# Shaping an antibody interface against SdhE

The starting design was an antibody Fv set against a largely helical surface of SdhE, an FAD assembly factor from Methylomicrobium. Every structure and outcome here was computed, so all statements about binding are predictions rather than measurements.

Target: MASQVLKNLKIYEVYIQYWDPDANDTFLLVGLRGWLHDHADELNVAQAKRLRATDEQVLQLVAQNYEETEDTVDLRLIAEIIKLRR

Starting design: VH: EVQLVESGGGLVQPGGSLRLSCAASGFTFSDYVMNWVRQAPGKGLEWVSYIINDSSYIYYADSVKGRFTISRDNAKNSLYLQMNSLRAEDTAVYYCARDLFNITRNWSDIGEAYWGQGTLVTVSS VL: DIVMTQSPLSLPVTPGEPASISCRSSQSRGKKKRKILVDWYLQKPGQSPQLLIYLNSFRYSGVPDRFSGSGSGTDFTLKISRVEAEDVGVYYCMQGRGPYTFGQGTRLEIK

Modelled complex:
């Protein structure tokens, strides 16, 4: 009986762990990331740290691939993360 | 509750054209990525194309690129597949399928996968 | 496109026994090895496909816990711990990063 917020955190982590810049499909996670923000109060301290760590992975991977792919990387997920940090 | 109903299949000659439609109901259509998947008689599944909710990203299988065009009309809750330059190899049941991903904040879980009953396209001289 | 290769293509099973279906991906273009995510579908006779497992190992809502998925890299497995008569059909793996690619299918039959 895992909570829905923990399940959705794991989905986010798995998708980013399996990052593939050639697929250019992280825009699929914008809804999920927004949902995790709206339910962040259901995360314990360790889980909230995992969420932030995954966001940092996204930021690092986008920056790295933006330099390599000359603006072909979809930026909608990173834009959502930056928006949600406020 | 969720329904996906394909239509527009039929018999067409090689080189001809056909337009498939999929009517969606029972969910917020504009939240979801939508797919076409086909299955030739007695064969396995072959993904054809998908389109995200605002139509800004569209992907095609190599076998149909340049011949097929996916589109959607969110005001009419409808998905379309325009098929041109049809070949015998395109003969299949064509399914409309909702993707797992709801790409808006109306997320509650990974999306439920729903497939229609399919519409048969036969390309034969 | 990535090619997904399933084995076995035909799988007769005695009811109550376990079953295992393998799926292997080809290498992608370029120099980097791709990490892929696999979904598993079941198409029962006369029905549209239904999702069983997504993102390698997540069981879809309502799917019995006798179904499990595992794997990484290029090798993925669907396991059924105790096959039941209702499990008959064709099982497909699908590479779940666009463009999507299905395996050829594995027909599970009760012997």
């Amino acid at each position: 009986m895992a909570s829905q917020v923990l399940k959705n955190l794991k989905i986010y982590e798995v998708y980013i762990q399996y990052w593939d810049p050639d697929a250019n499909d992280t825009f699929l996670l914008v809804g999920l990331r927004g949902w995790l923000h709206d339910h962040a109060d259901e995360l314990n301290v360790a889980q909230a740290k995992r969420l932030r760590a995954t966001d940092e992975q996204v930021l690092q991977l986008v920056a790295q691939n933006y330099e390599e792919t000359e603006d072909t990387v979809d930026l909608r997920l990173i834009a959502e993360i930056i928006k949600l940090r406020r | 509750e969720v329904q996906l109903v394909e239509s527009g299949g039929g018999l067409v000659q090689p080189g001809g054209s056909l337009r498939l439609s999929c009517a969606a109901s029972g969910f917020t259509f504009s939240d979801y990525v939508m797919n076409w998947v086909r299955q030739a008689p007695g064969k396995g599944l072959e993904w054809v194309s998908y389109i995200i909710n605002d139509s800004s990203y569209i992907y095609y299988a190599d076998s149909v690129k340049g011949r097929f065009t996916i589109s959607r009309d969110n005001a009419k809750n409808s998905l379309y597949l325009q098929m041109n330059s049809l070949r015998a190899e395109d003969t299949a049941v064509y399914y409309c399928a909702r993707d797992l991903f709801n790409i808006t904040r109306n997320w509650s879980d990974i999306g439920e996968a729903y497939w229609g009953q399919g519409t048969l396209v036969t390309v034969s001289s | 496109d990535i090619v997904m290769t399933q084995s076995p293509l035909s799988l007769p099973v005695t009811p109550g026994e376990p079953a295992s279906i393998s799926c292997r991906s080809s290498q992608s273009r370029g120099k980097k090895k791709r990490k892929i995510l696999v979904d598993w579908y079941l198409q029962k006779p006369g029905q549209s496909p239904q999702l069983l497992i997504y993102l390698n190992s997540f069981r879809y809502s309502g799917v019995p816990d006798r179904f499990s998925g595992s794997g990484s890299g290029t090798d993925f497995t669907l396991k059924i711990s105790r096959v039941e008569a209702e499990d008959v059909g064709v099982y497909y793996c699908m590479q779940g990063r666009g463009p999507y690619t299905f395996g050829q299918g594995t027909r599970l039959e009760i012997k």

Residues are numbered sequentially along each chain. The heavy-chain CDR-H3 loop lay across the target's helices, with heavy-chain W107 against N8, G31, L32 and W35, and heavy-chain R105 paired with D38 and E80. CDR-H2 covered the target's F27. The light chain met the target's I11, V14, Y15 and Y18 and reached the acidic loop holding D20 and D25.

## 1. Heavy-chain W107→L + light-chain Y54→E

Heavy-chain W107 had hydrogen bonds to the target's N8 and W35 besides its packing. Light-chain Y54, in the framework, hydrogen-bonded to the target's K7 and leaned on I11.

Predicted affinity fell sharply, and the variant could not be placed reliably. Removing two aromatic rings probably cost too much packing, though their shares could not be separated.

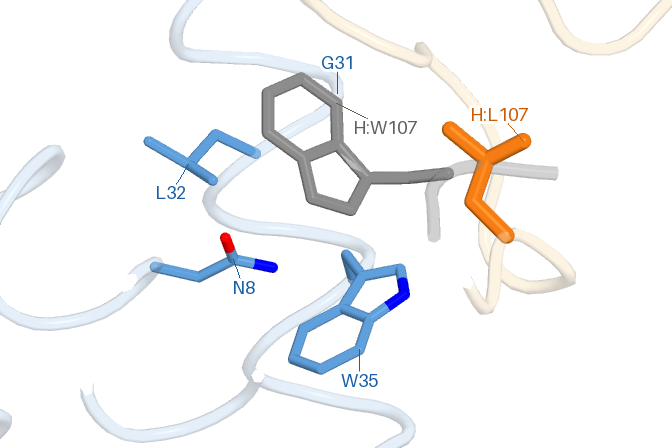
Heavy-chain W107→L beside target N8, G31, L32 and W35, with the old side chain gray, the new one orange and target residues blue. Only one of the repeated predictions is pictured each time, with dashes for its possible hydrogen bonds; the description keeps to bonds found in a majority of the models.

## 2. Heavy-chain N102→P

This CDR-H3 asparagine only grazed the target's G31.

The variant came out ahead in the prediction and became the incumbent. Proline merely brushed the target's L28. Heavy-chain R105 gained a hydrogen bond to the backbone of G34, while those to the target's Q4 and A23 disappeared. Proline restricts the backbone, so it may have steadied a useful loop shape.

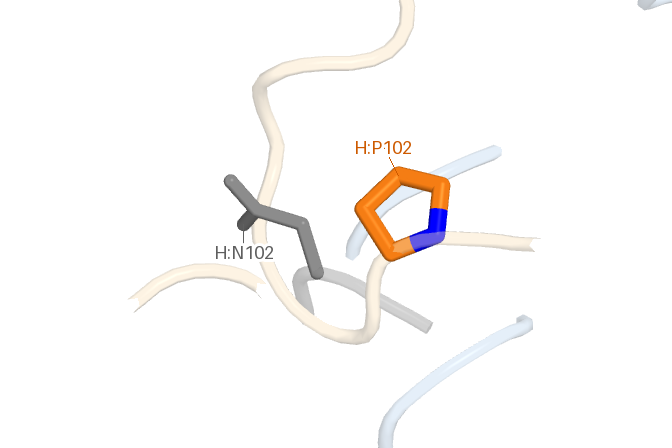
Heavy-chain N102→P, with no target residue near enough to draw.

## 3. Light-chain L55→I

In CDR-L2, L55 rested on the target's I11 and Y15.

Predicted affinity fell. Isoleucine kept both contacts and added V14, but light-chain F58 lost its hold on that same residue. Branching closer to the backbone may have suited this hydrophobic patch less well.

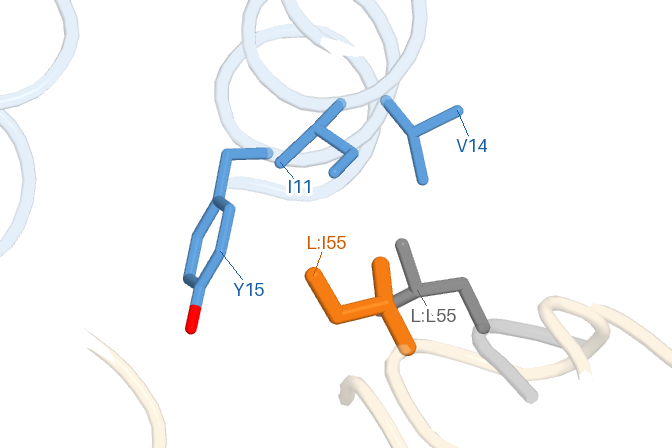
Light-chain L55→I with target I11, V14 and Y15.

## 4. Heavy-chain W107→I

In the incumbent, this CDR-H3 tryptophan spanned the target's I11, L28, L32 and W35, with a backbone hydrogen bond to N8.

The swap came out far behind in the prediction. Isoleucine reached only L32 and W35, and heavy-chain Y57 left the target's F27. Hydrophobicity alone was apparently insufficient: the site seemed to need the broad indole ring.

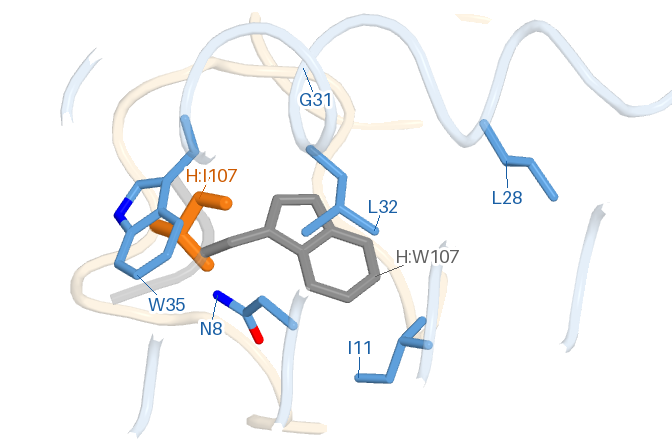
Heavy-chain W107→I among target N8, I11, L28, G31, L32 and W35.

## 5. Light-chain R97→N

From CDR-L3, R97 formed a salt bridge with the target's D25, hydrogen-bonded to the backbone of Y18 and lay against A23.

Predicted affinity held about level, and the incumbent stayed. Asparagine hardly reached D25, while light-chain K32 found a hydrogen bond to the target's N65. The salt bridge may have been worth little, as is common where water competes for the charges.

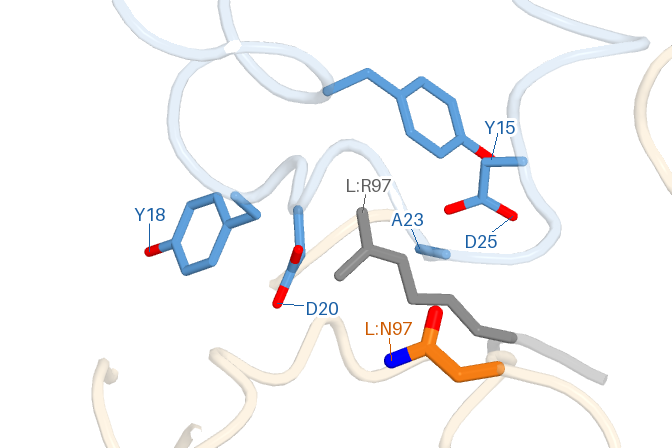
Light-chain R97→N near target Y15, Y18, D20, A23 and D25.

## 6. Heavy-chain P102→R

The CDR-H3 proline had only glancing contact with the target's L28.

Predicted affinity dropped steeply. Arginine touched L28 just as lightly, so contacts did not explain the drop. With proline also ahead of asparagine, loop conformation seemed the likelier cause.

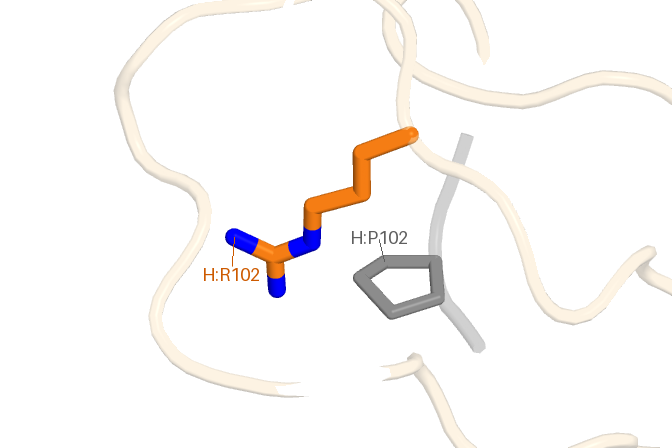
Heavy-chain P102→R, with no target residue within drawing range.

## 7. Heavy-chain F101→Y + heavy-chain I103→M + light-chain F58→K

In CDR-H3, F101 packed against the target's I11 and L28, and I103 against F27 and L28. In CDR-L2, F58 covered the target's K10 and V14.

This variant landed far behind in the prediction. Tyrosine kept its partners, methionine kept only F27, and lysine scarcely met K10. Heavy-chain R105 also lost its salt bridge to E80. A positive charge beside the target's K10, or a hydroxyl in a greasy site, could each have hurt.

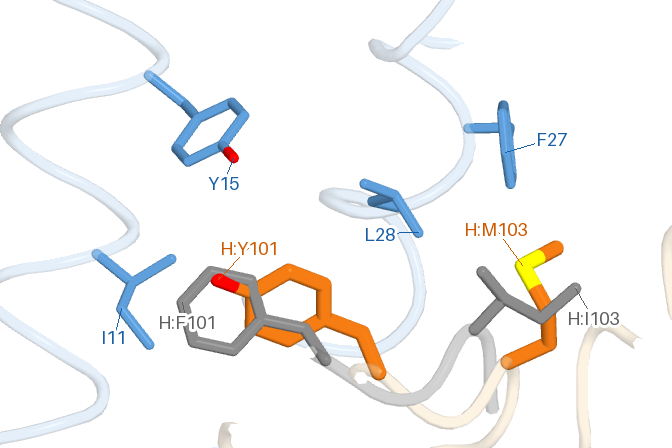
Heavy-chain F101→Y + I103→M with target I11, Y15, F27 and L28.

## 8. Heavy-chain Y59→W + I103→M + R105→Q

Y59 in CDR-H2 skimmed the target's N24. In CDR-H3, I103 sat on the target's F27 and L28, while R105 engaged G34 and formed salt bridges to D38 and E80.

The prediction hardly moved, and nothing was carried forward. Tryptophan stayed peripheral, and methionine again held only F27. Glutamine packed along G31, G34 and W35 and hydrogen-bonded to both D38 and the G34 backbone, suggesting that a neutral donor could stand in for arginine.

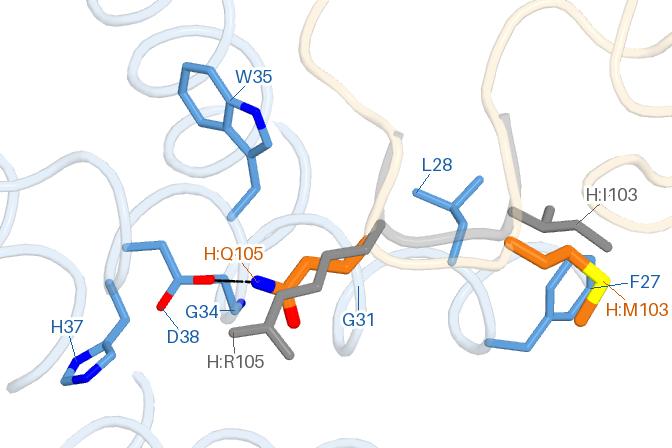
Heavy-chain R105→Q + I103→M with target F27, L28, G31, G34, W35, H37 and D38.

## 9. Heavy-chain T104→R

This CDR-H3 threonine made faint contact with the target's G31 and L32.

A large fall in predicted affinity followed. Arginine only grazed G31, and neighboring heavy-chain R105 lost its bonds to the target's G34 backbone and E80. Despite new contacts with the target's N24, a second long, positive side chain probably unsettled the loop.

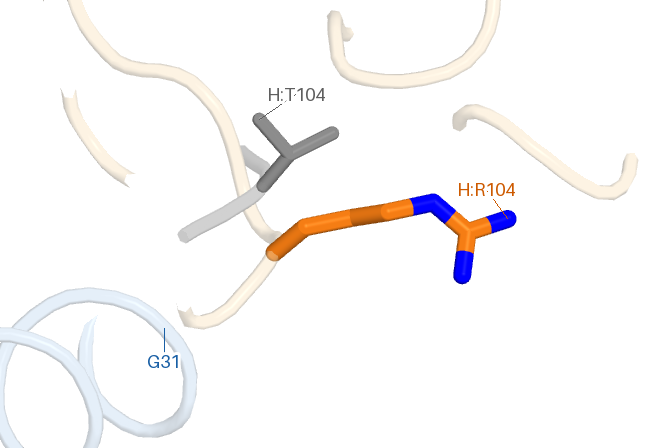
Heavy-chain T104→R beside target G31.

## 10. Heavy-chain S108→E + light-chain L55→Y

S108 in CDR-H3 hydrogen-bonded to the target's W35, and L55 in CDR-L2 lay on I11 and Y15.

The pair came out well behind in the prediction. Glutamate found no lasting partner, and tyrosine kept Y15 but lost I11. Both may have been too large for their places.

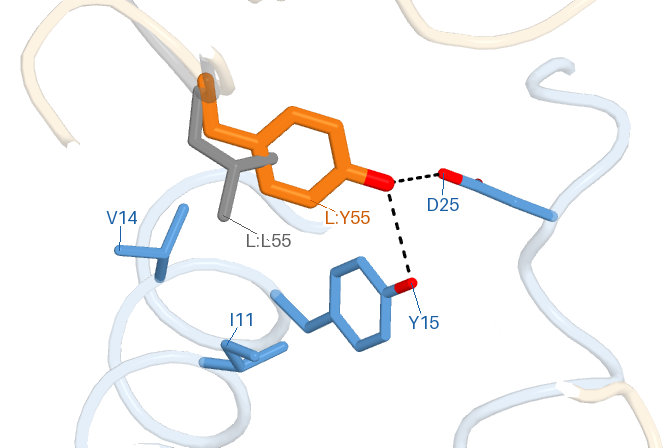
Light-chain L55→Y with target I11, V14, Y15 and D25.

## 11. Heavy-chain I52→V + light-chain L55→F

I52 in CDR-H2 touched the target's F27, while L55 occupied the patch at I11 and Y15.

Predicted affinity fell a long way. Both replacements kept those partners, although heavy-chain R105 lost its hydrogen bond to the target's G34. The contacts explained little, but every variant replacing light-chain L55 had trailed, hinting at a preference for leucine's shape.

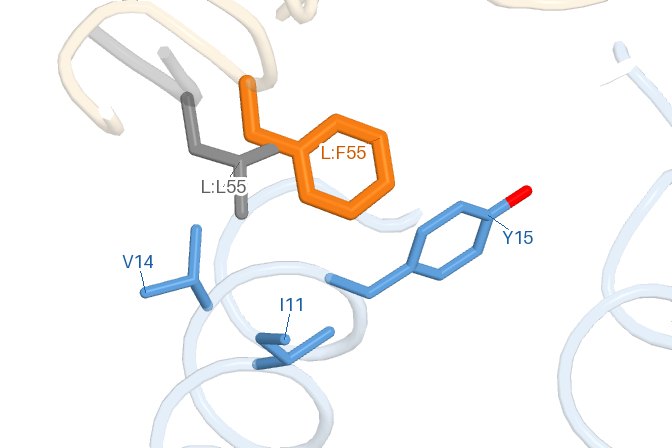
Light-chain L55→F against target I11, V14 and Y15.

## 12. Heavy-chain S108→D + light-chain F58→M

The CDR-H3 serine had its hydrogen bond to the target's W35, and the CDR-L2 phenylalanine rested on K10 and V14.

Predicted affinity rose, and both swaps entered the incumbent. Aspartate kept the W35 bond, which the longer glutamate had not. Methionine packed on K10 and I11, perhaps because a flexible chain could follow the helix more closely. Either swap could have supplied the gain.

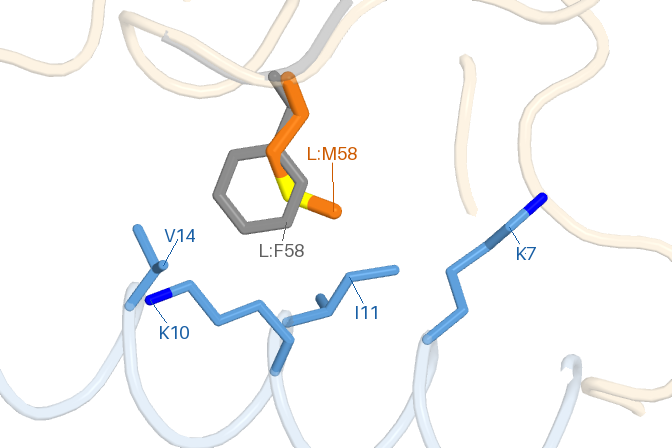
Light-chain F58→M with target K7, K10, I11 and V14.

## 13. Heavy-chain D54→P + heavy-chain Y57→P + light-chain R34→K

Neither D54 in CDR-H2 nor R34 in CDR-L1 had a stable contact with the target. Y57, also in CDR-H2, lay against the target's F27.

The variant finished far behind in the prediction, with no dependable binding pose. Two prolines so close together may have distorted CDR-H2.

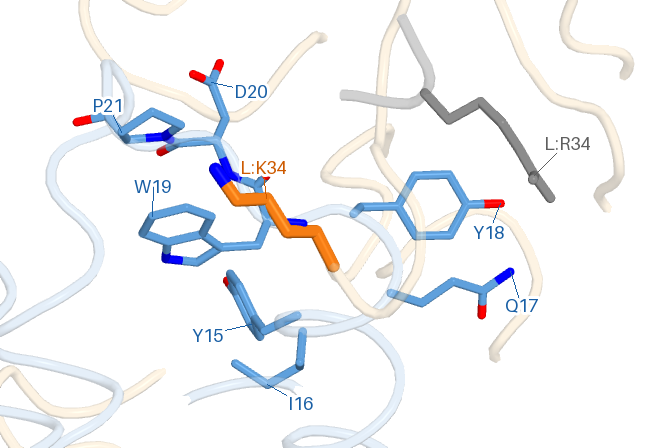
Light-chain R34→K, superposed on the earlier pose, near target Y15, I16, Q17, Y18, W19, D20 and P21.

## 14. Heavy-chain W107→T + heavy-chain D108→S + light-chain R34→Y

In CDR-H3, W107 contacted the target's N8, I11, L28, L32 and W35, and D108 hydrogen-bonded to W35. R34 in CDR-L1 had no regular partner.

Predicted affinity plunged. Threonine and serine made only backbone hydrogen bonds, to the target's W35 and Q4 respectively. Tyrosine reached D20 and P21, and other CDR-H3 residues picked up K7 and N8. These additions probably could not repay the loss of the tryptophan's packing.

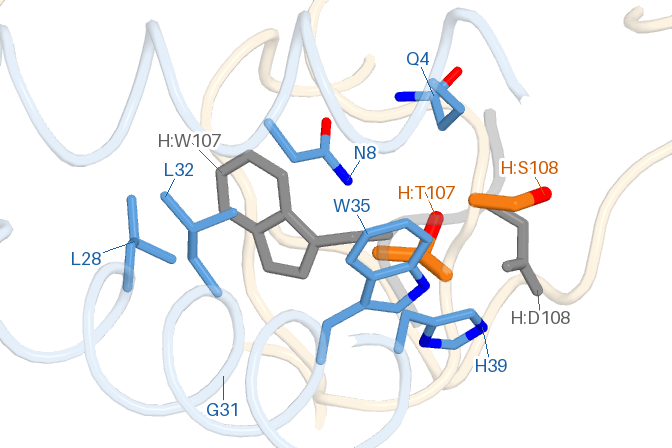
Heavy-chain W107→T + D108→S with target Q4, N8, L28, G31, L32, W35 and H39.

## 15. Heavy-chain D54→P + light-chain R34→K + light-chain I36→V

D54 in CDR-H2 and R34 in CDR-L1 still made no consistent contact. I36, also in CDR-L1, brushed the target's Y18.

This combination came out ahead in the prediction and became the incumbent. Lysine edged toward the target's D20 and D22, while proline and valine stayed clear. Light-chain K35 gained a backbone hydrogen bond to D20 and light-chain Y54 packed on I11, though CDR-H2 and CDR-H3 shed some contact with F27 and L28. The benefit was probably indirect and could not be assigned to one swap.

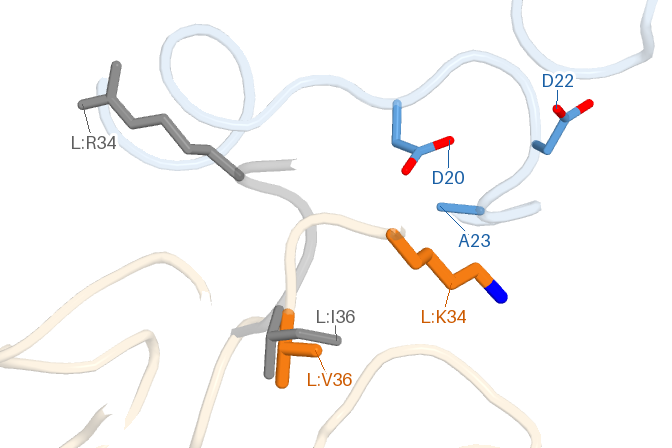
Light-chain R34→K + I36→V, with the old binder superposed on the new pose, near target D20, D22 and A23.

## 16. Heavy-chain I103→L + light-chain G30→Q

I103 in CDR-H3 now packed only on the target's F27, and G30 in CDR-L1 had no steady partner.

Predicted affinity declined. Leucine added the target's L28, as did heavy-chain F101 and W107, while glutamine stayed unengaged. The extra packing did not account for the result; losing glycine's flexibility may have strained CDR-L1.

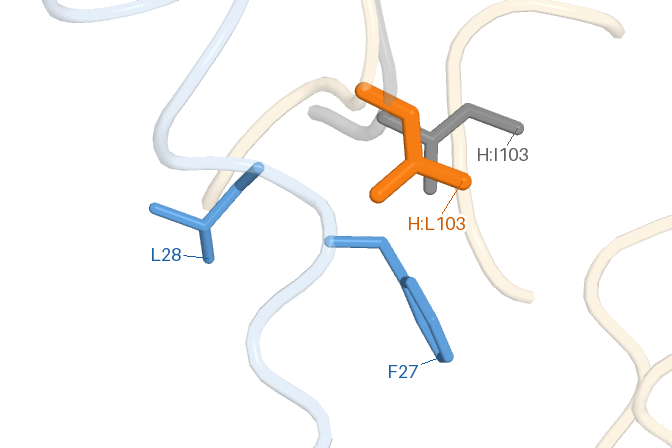
Heavy-chain I103→L with target F27 and L28.

## 17. Heavy-chain Y57→P + I103→L

Y57 in CDR-H2 by now just skimmed the target's E70, and I103 in CDR-H3 remained on F27.

Predicted affinity was essentially unchanged, leaving the incumbent in place. Proline likewise skimmed E70, and leucine held F27. Leucine's tolerance here cast suspicion on light-chain G30→Q in variant 16. Both CDR-H2 prolines were also present, so that pairing alone could not explain variant 13.

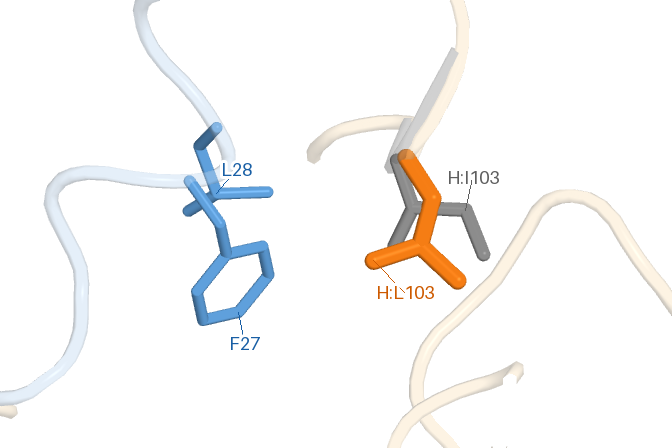
Heavy-chain I103→L beside target F27 and L28.

## The resulting design

Variant 15 was the best overall, far ahead of the start in predicted affinity and with a confidently modelled interface. It carried heavy-chain D54→P, N102→P and S108→D, and light-chain R34→K, I36→V and F58→M.

Final design: VH: EVQLVESGGGLVQPGGSLRLSCAASGFTFSDYVMNWVRQAPGKGLEWVSYIINPSSYIYYADSVKGRFTISRDNAKNSLYLQMNSLRAEDTAVYYCARDLFPITRNWDDIGEAYWGQGTLVTVSS VL: DIVMTQSPLSLPVTPGEPASISCRSSQSRGKKKKKVLVDWYLQKPGQSPQLLIYLNSMRYSGVPDRFSGSGSGTDFTLKISRVEAEDVGVYYCMQGRGPYTFGQGTRLEIK

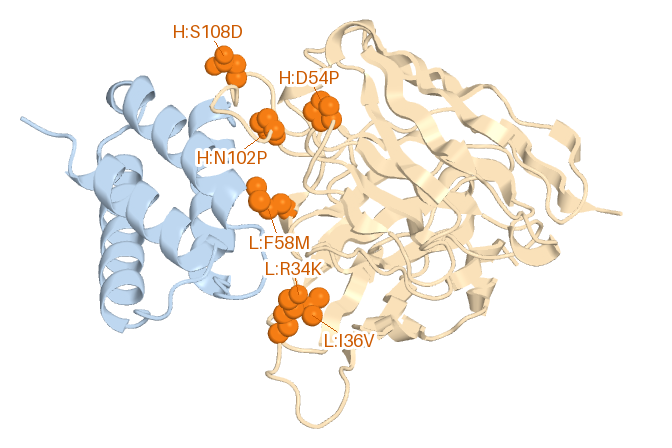
The final complex, with the target pale blue, the binder pale orange and side chains that differ from the start as orange spheres.

## What SdhE wants from a binder

The predictions favored tryptophan at heavy-chain 107, bridging the target's N8, I11, L32 and W35, and leucine at light-chain 55, covering I11, V14 and Y15. Around them, the best design used hydrophobic side chains: heavy-chain F101 on I11 and Y15, heavy-chain I103 on F27, light-chain L37 on Y15 and Y18, and light-chain M58 on K10 and I11.

Proline was preferred at heavy-chain 102, and a short polar residue at heavy-chain 108 suited the target's W35. Charge seemed more negotiable, since variants with neutral amides at heavy-chain 105 or light-chain 97 held level.

The predictions argued against shrinking heavy-chain W107, placing arginine at heavy-chain 102 or 104, and reshaping light-chain L55. Variants with lysine at light-chain 58 or glutamate at heavy-chain 108 also trailed, although other swaps accompanied them.